The target is a CHASE3 domain-containing protein from Cytobacillus praedii, and the sequence used may cover only one of its domains. The binding site is almost entirely helical and mixes hydrophobic side chains with many acidic and some basic ones. The binder is an antibody Fv.

Target: MTGTPVCWTKMFKSFLSFKDFKEDLMIESDGIRGYLLSGDSIYLTDYDMARKRLHQRIEELMKTTVDNDAKQIVTELRNLHTNFEDISDSAIKFKITNNEAS

Starting design: VH: EVQLVESGGGLVKPGGSLRLSCAASGFTFSNTWMNWVRQAPGKGLEWVGRIDSKEYGYPTDYAAPVKGRFTISRDDSKNTLYLQMNSLKSEDTAVYYCTTYELADVNGPPFQYWGQGTLVTVSS VL: QSVLTQPPSVSGAPGQRVTISCTGSSSNIRAGRFVYWYQQLPGTAPKLIIYGNSERLSGVPDRFSASKSGPSASLAITGLQAEDEADYYCQSLGDGPNSGLVFGTGTKVTVL

Here is the predicted structure of the unmutated complex.
């Protein structure tokens, strides 16, 4: 029949146990923005760690999520984060090239 | 095994100069961002400055109290970080540590490895 | 200039719990910055114990825990032991050029 209430509860608790998930997204975004505005690579320290931590948590969710509707939500989250990373990496490389030309 | 070893500390008069070295081993030094951090006797930790990796073209940044007097450099062929300290003042008296942000070929968080420090004393 | 404020000292008996606060301005350890914690035993270099607000380094006992809420962070030591007697520092990124790494003012933990 449908997925059990326990299965949904475990998935939501697992997702919500990433209490810092929203904060990690903010740290990732603030780090890339700080670097792009200033050229100071110190801002990439938090970006890199937040990015890796989010990637790891999303992959853990992909492996442990059994409900099909929940899997689709996690897949969309993974795609959005991957797109953000691709855009961010391109922006970083462009900034490095411009600093090199200075 | 990652190691960072500072050297070159000693006694120097105000207005003098001193050059510190940090010898690194156990990782790919050219891929790392290196920092100098100091600690005055009985006081807290204070960031001095940093030099970025080869990929970024070796930019540097300094804390305000030392900017213009201290220069950070590195020689990737020797796996060595340097701190040139000029126009030294009594408030520069401290133990100086090197530490690294990123270890591309050793997994782990930033700032996991520190040297044991070298003492600089600036006294009349 | 950025400042991370810690109490100068805290103390507890063996087995007790102590907490160390670390408070910055809105430009320090707000939502956009990670907090790191260091233990410094007398006569030694600082040792990273907590990174990414709450993650323990391998080998750090689980009686050490940390959290962050807005501009405030906290390190807790439960089951206090004699070897926990040390200086503790929080650290975050600074908020502009010449700010680099910002360390807390430091807290001496005394085991009674």
């Amino acid at each position: 029949m449908t997925g059990t209430p326990v299965c949904w509860t475990k998935m939501f608790k697992s997702f919500l146990s990433f209490k810092d998930f929203k904060e990690d997204l903010m740290i990732e975004s603030d780090g890339i923005r700080g670097y792009l505005l200033s050229g100071d690579s110190i801002y990439l320290t938090d970006y890199d760690m937040a990015r890796k931590r989010l990637h790891q948590r999303i992959e853990e969710l992909m492996k442990t999520t059994v409900d099909n509707d929940a899997k689709q939500i996690v897949t969309e989250l993974r795609n959005l984060h991957t797109n953000f990373e691709d855009i961010s990496d391109s922006a970083i490389k462009f900034k490095i090239t411009n600093n090199e030309a200075s | 095994e990652v190691q960072l070893v500072e050297s070159g500390g000693g006694l120097v008069k105000p207005g003098g100069s001193l050059r510190l070295s940090c010898a690194a081993s156990g990782f790919t030094f050219s891929n790392t961002w290196m920092n100098w951090v100091r600690q005055a006797p009985g006081k807290g930790l204070e960031w001095v400055g940093r030099i970025d990796s080869k990929e970024y073209g070796y930019p540097t940044d300094y804390a305000a109290p030392v900017k213009g007097r201290f220069t950070i450099s590195r020689d990737d062929s020797k796996n060595t970080l340097y701190l040139q300290m000029n126009s030294l003042k009594s408030e520069d008296t401290a133990v100086y540590y090197c530490t690294t942000y990123e270890l591309a070929d050793v997994n782990g968080p930033p700032f996991q490895y520190w040297g044991q420090g070298t003492l600089v004393t600036v006294s009349s | 200039q950025s400042v991370l404020t810690q109490p100068p000292s805290v103390s507890g008996a063996p087995g007790q719990r102590v907490t160390i606060s670390c408070t910055g301005s809105s430009s320090n350890i707000r939502a956009g910055r990670f907090v790191y914690w260091y233990q410094q035993l007398p006569g030694t270099a600082p040792k990273l114990i907590i990174y990414g607000n709450s993650e323990r380094l391998s080998g750090v006992p689980d009686r050490f825990s940390a959290s962050k809420s807005g501009p405030s962070a906290s390190l807790a030591i439960t089951g206090l032991q004699a070897e926990d007697e040390a200086d503790y520092y929080c650290q975050s990124l600074g908020d502009g050029p010449n700010s680099g790494l910002v360390f807390g003012t430091g807290t001496k933990v005394t085991v009674l």

All structures and binding effects described here are computed, not measured. Binder residues carry the prefix H: (heavy chain) or L: (light chain), and target residues have none. Numbering is sequential along each chain.

In the starting model, the light chain covers I27, M49 and their charged neighbours, while the heavy chain lies along D40 to T45 and reaches I96. Each mutant is built on and compared with the working design, the best design so far.

The first mutant combines L:G32R and L:F34N in CDR-L1. L:G32 grazes M26, I27, D30 and D46, while L:F34 rests against I27, D46, M49, A50 and R53 and shares a backbone hydrogen bond with D46. Checked in silico, the pair looks like a large downgrade and is dropped. No reliable binding pose emerges. A small polar asparagine is probably a poor cover for this partly hydrophobic patch, though the mutant alone cannot separate the two mutations.

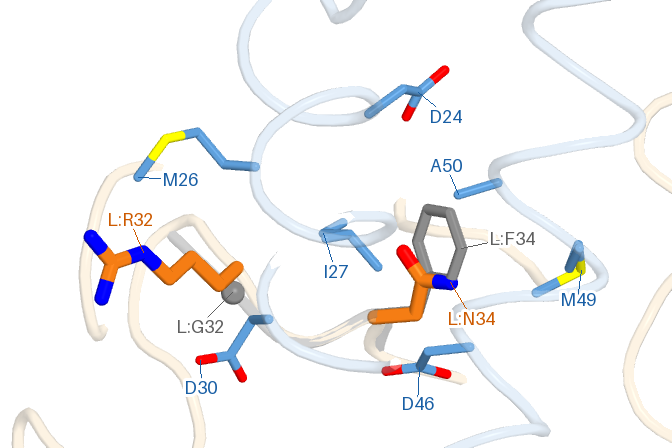
L:G32R and L:F34N are laid onto the earlier pose near I27, D30, D46 and M49, with old side chains gray, new ones orange and target residues blue. Only one of the repeated predictions is pictured each time, with dashes for its possible hydrogen bonds; the text follows the consensus of the predictions, so the two can differ.

The second mutant carries H:E55D in CDR-H2 and L:R33D in CDR-L1. H:E55 only brushes I96, whereas L:R33 forms a salt bridge with D30. Predicted binding is far looser, and the working design stands. The model cannot place this mutant with confidence. Charge reversal is the likelier cause, since it would turn attraction to D30 into repulsion.

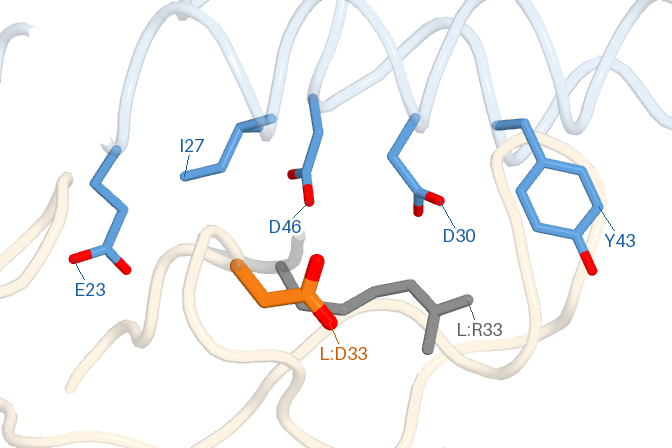
L:R33D is laid onto the earlier pose near D30, Y43 and D46.

The third mutant joins L:G32E and L:F34I to L:E55D in CDR-L2. It replaces the glycine near D30, the ring over I27 and M49, and a glutamate in light contact with R53 and R57. It is expected to bind far less avidly and is discarded. Its pose is uncertain, but an acid beside D30 and D46 is plausibly repelled, and branched isoleucine may not reproduce the ring's flat surface.

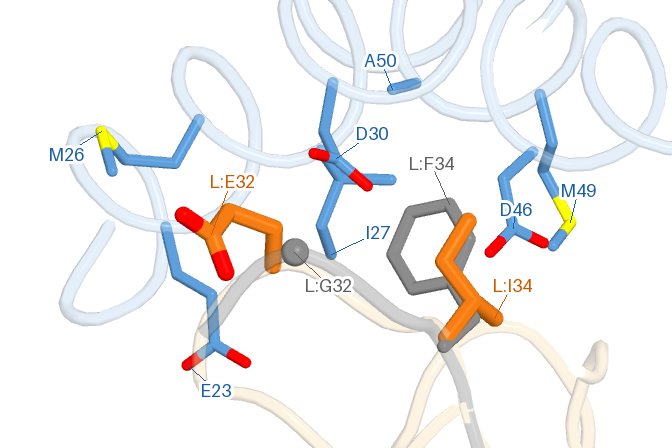
L:G32E and L:F34I are laid onto the earlier pose near I27, D30, D46 and M49.

The fourth mutant, L:Y36L, changes a CDR-L1 tyrosine that lies against M49. On evaluation it is predicted to bind more weakly, so the tyrosine stays. No dependable pose is found. Leucine is also hydrophobic, which suggests that the position needs the reach or the aromatic face of tyrosine, a common partner for methionine.

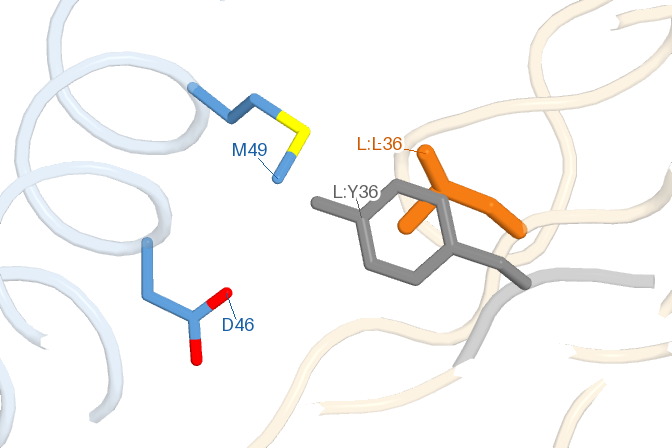
L:Y36L is shown with D46 and M49.

The fifth mutant pairs L:G32R with L:F34Y, again changing the glycine near D30 and the ring over I27, M49 and A50. In silico it looks like an upgrade, and it becomes the working design. L:R32 lies against D30 and forms a salt bridge with it, despite the like charge of the target's R33 nearby. L:Y34 keeps most of the old packing and adds a hydrogen bond to D24. Either mutation may supply the gain. The first mutant differs only in having L:N34, however, so tyrosine is clearly preferred to asparagine here.

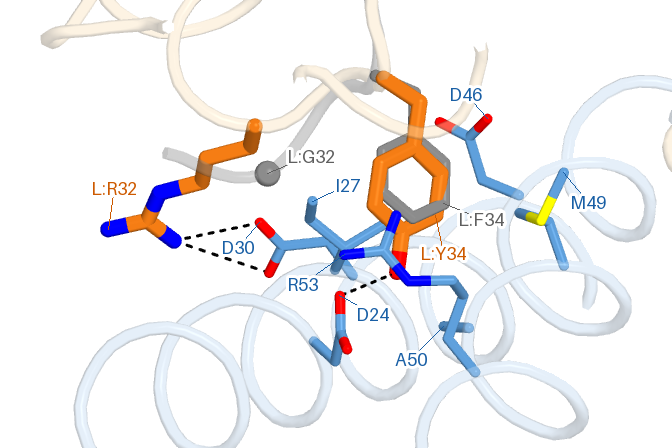
L:G32R and L:F34Y are shown with D24, I27, D30 and M49.

The sixth mutant carries L:Y36R and L:E55Y. L:Y36 contacts M49, and L:E55 now forms salt bridges with R53 and R57. The computed outcome is looser binding, and neither mutation is kept. L:R36 finds no stable partner, and L:Y55 touches R53 without the charge pairing. Elsewhere, H:V106 gains contact with K52, and H:Y101 loses a hydrogen bond to the T45 backbone. The lost M49 packing and salt bridges probably both contribute.

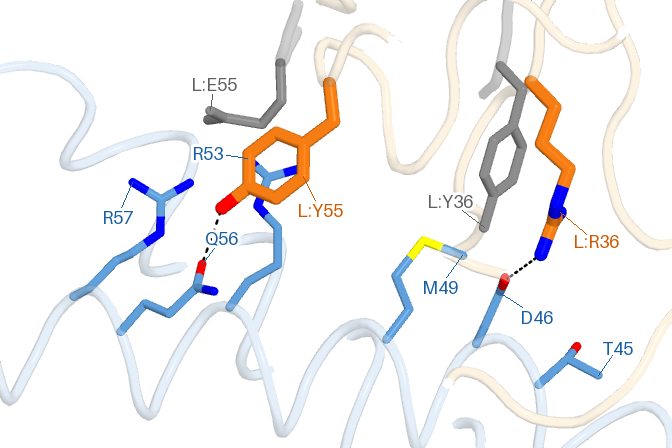
L:Y36R and L:E55Y are shown with M49, R53 and R57.

The seventh mutant, L:Y34W, enlarges the ring that hydrogen-bonds to D24 and sits among I27, D46, M49 and A50. By prediction it should bind far less avidly, and L:Y34 is retained. The complex has no well-defined pose. Aromatic character alone is evidently not enough, and the indole may be too bulky for the space.

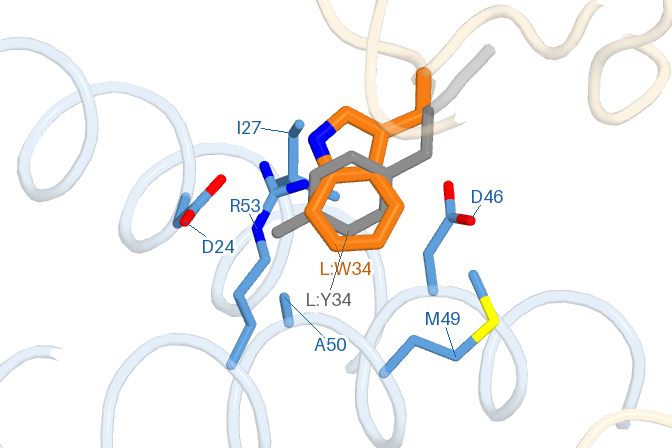
L:Y34W is shown with D24, I27, M49 and A50.

The eighth mutant combines H:R50W in CDR-H2, H:E102M in CDR-H3 and L:N53K in CDR-L2. H:R50 pairs with D40 and contacts I42, H:E102 skims K52, and L:N53 hydrogen-bonds to E23. Evaluation predicts much weaker binding, and the set is rejected. No trustworthy pose results. Trading the D40 salt bridge for a bulky neutral ring is a plausible cost, but no single mutation can be blamed.

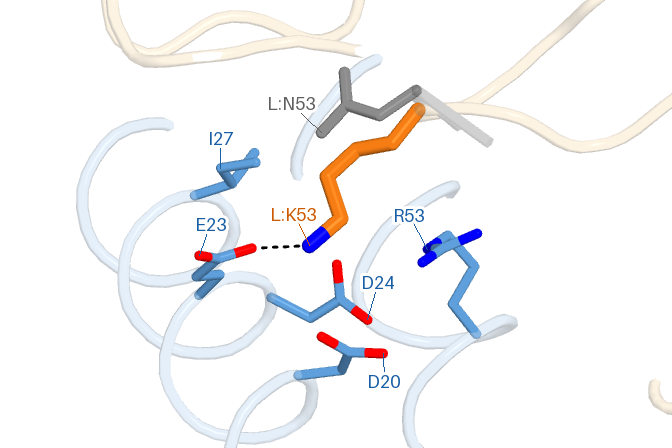
L:N53K is shown with D20, E23 and D24.

The ninth mutant carries L:Y34F, which removes the hydroxyl bonded to D24, and L:L93N, which replaces a CDR-L3 leucine in marginal contact with I42, T45 and D46. Checked in silico, it looks like a wash, and the working design is unchanged. L:F34 preserves the ring packing, while L:N93 contacts I42 and hydrogen-bonds to T45 and D46. H:A104 gains a backbone hydrogen bond with R51, but the L:E55 salt bridge to R53, the L:R32 packing against D30 and the H:Y101 bond to T45 are lost. Gains and losses may cancel, and the ring appears to matter more than its hydroxyl.

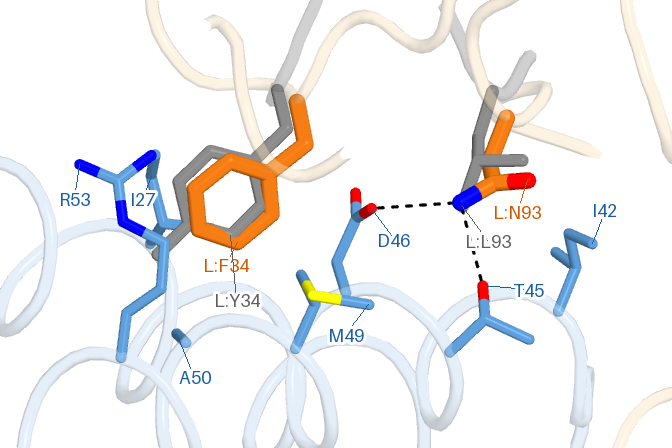
L:Y34F and L:L93N are shown with I27, I42, T45, D46 and M49.

The tenth mutant combines H:P110F in CDR-H3 with L:G52N and L:N53R in CDR-L2. H:P110 rests on M49, L:G52 shares a backbone hydrogen bond with R53, and L:N53 bonds to E23. Modelled binding is far looser, and all three mutations are dropped. The binder cannot be placed reliably. Each mutation enlarges a residue already touching the target, so crowding is a reasonable explanation.

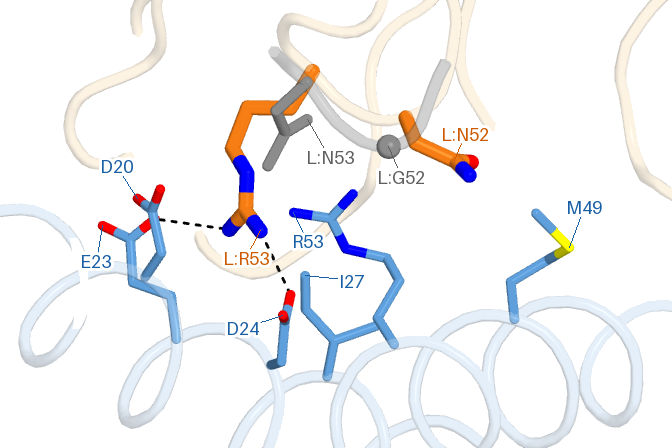
L:G52N and L:N53R are shown with E23, M49 and R53.

The eleventh mutant carries H:L103V and H:V106I in CDR-H3 and L:S54Y in CDR-L2. H:L103 just reaches K52, H:V106 has no consistent contact, and L:S54 grazes R53. This binder is expected to bind far more avidly and becomes the working design. L:Y54 lies against D20 and R53 and hydrogen-bonds to R53 and R57, while H:Y101 gives up its bond to the T45 backbone. Neither new heavy-chain residue holds a target contact, so the tyrosine is the likeliest source of the gain, although it is not tested alone.

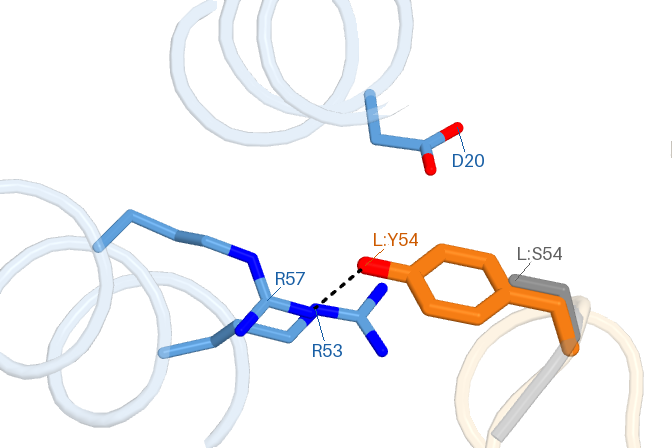
L:S54Y is shown with D20, R53 and R57.

The twelfth mutant combines H:Y101L in CDR-H3, L:E55G in CDR-L2 and L:D95P in CDR-L3. H:Y101 covers I42 and T45, L:E55 pairs with R53 and R57, and L:D95 brushes Y43. In silico it looks like a downgrade and is set aside. L:G55 cannot form the salt bridges, H:L101 scarcely reaches T45, and L:P95 has no lasting contact. L:Y36 also leaves M49, and L:N53 loses its bond to E23. The cost is probably spread across these losses.

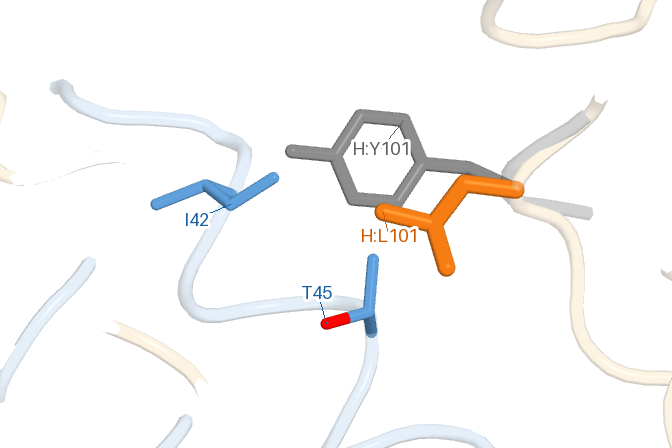
H:Y101L is shown with I42 and T45.

The thirteenth mutant pairs L:Y34F with L:Y54D, altering the tyrosine bonded to D24 and the one engaging D20, R53 and R57. Predicted binding is far looser, so both tyrosines stay. L:F34 still fills its site but makes no hydrogen bonds to the target. L:D54 forms a salt bridge with R53 yet sits close to the like charge of D20. H:G108 gains a backbone hydrogen bond with K52, and L:N53 loses its bond to E23. Because L:Y34F is tolerated in the ninth mutant, suspicion falls on L:Y54D, whose salt bridge may not offset the lost ring and the repulsion.

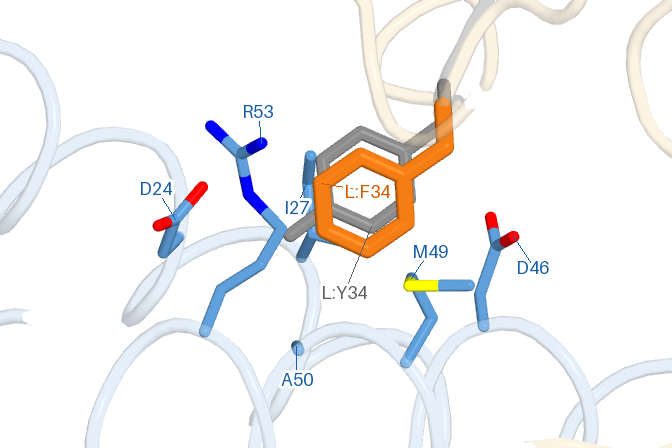
L:Y34F is shown with D24, I27, D46 and M49.

The fourteenth mutant, H:E55L, replaces the CDR-H2 glutamate at the edge of I96. The model indicates that it should bind more avidly, and it becomes the working design. H:L55 now packs against I96, although L:L93 loses contact with D46. The gain belongs to this single mutation, most likely because a nonpolar side chain suits isoleucine better than a carboxylate does.

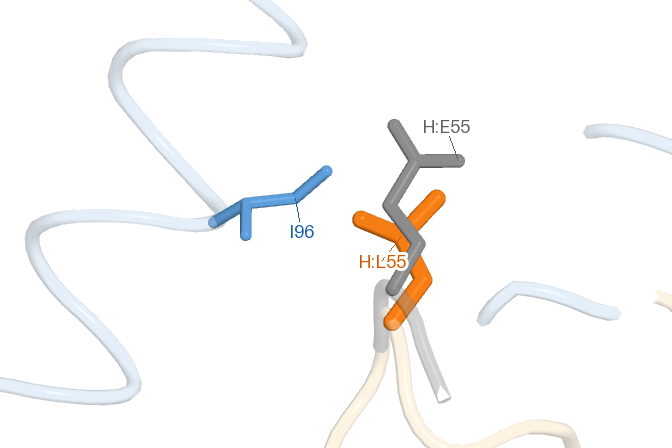
H:E55L is shown with I96.

The fifteenth mutant carries H:R50L and H:D52E in CDR-H2. H:R50 forms a salt bridge with D40 and touches I42, and H:D52 hydrogen-bonds to S41. On evaluation it is predicted to bind more weakly and is not kept. H:L50 retains I42 but not the salt bridge, and H:E52 still bonds to S41. The pose shifts: H:W33 moves from I42 to L44, H:W47 meets I42, H:Y56 trades S41 for I92, and H:L55 leaves I96. Loss of the D40 pairing is a likely cause, consistent with the eighth mutant, though the longer glutamate may also displace the loop.

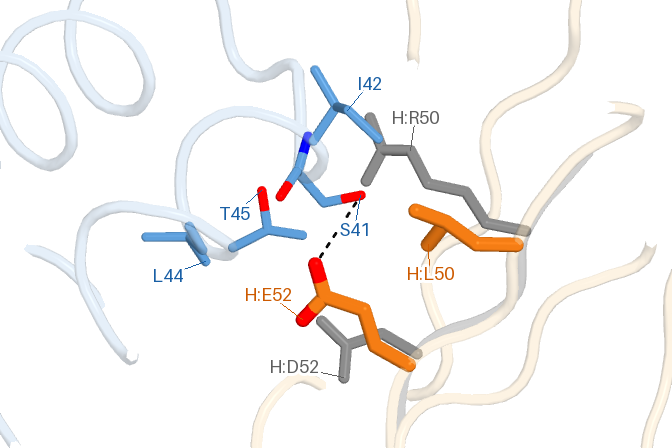
H:R50L and H:D52E are shown with S41, I42, L44 and T45, with the old binder laid onto the new pose.

The best design overall is the fourteenth mutant, which carries H:E55L, H:L103V, H:V106I, L:G32R, L:F34Y and L:S54Y. Its interface is modelled with confidence, and it is predicted to bind far more strongly than the starting design.

Final design: VH: EVQLVESGGGLVKPGGSLRLSCAASGFTFSNTWMNWVRQAPGKGLEWVGRIDSKLYGYPTDYAAPVKGRFTISRDDSKNTLYLQMNSLKSEDTAVYYCTTYEVADINGPPFQYWGQGTLVTVSS VL: QSVLTQPPSVSGAPGQRVTISCTGSSSNIRARRYVYWYQQLPGTAPKLIIYGNYERLSGVPDRFSASKSGPSASLAITGLQAEDEADYYCQSLGDGPNSGLVFGTGTKVTVL

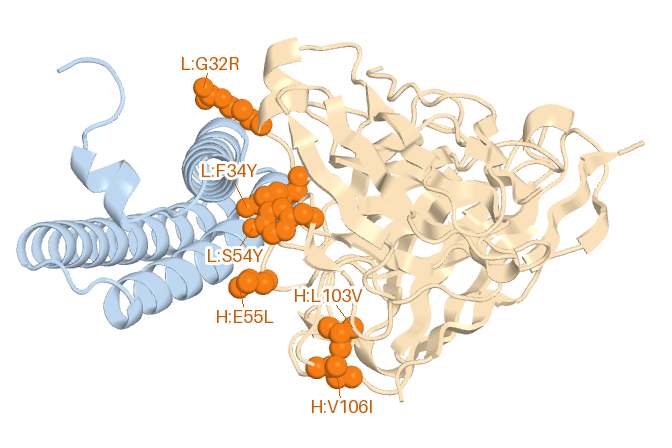
The final complex is shown with the target pale blue, the binder pale orange and the side chains that differ from the start as orange spheres.

Against this target, the predictions favor light-chain aromatic rings surrounded by matching charges. They prefer tyrosine, or possibly phenylalanine, at L:34 over I27, M49 and A50, tyrosine at L:36 against M49, and tyrosine at L:54 against D20 and R53. In the favored model, L:R32, L:R33 and H:R50 pair with D30, D46 and D40 respectively, and L:E55 pairs with R53. A leucine at H:55 extends the hydrophobic contact to I96.

The predictions disfavor tryptophan or asparagine at L:34 and leucine at L:36. On the less direct evidence of combined mutations, they also argue against acids at L:32, L:33 or L:54, where the target is itself acidic, against isoleucine at L:34, against giving up the salt bridges of H:R50 or L:E55, and against adding bulk at L:G52, L:N53 and H:P110.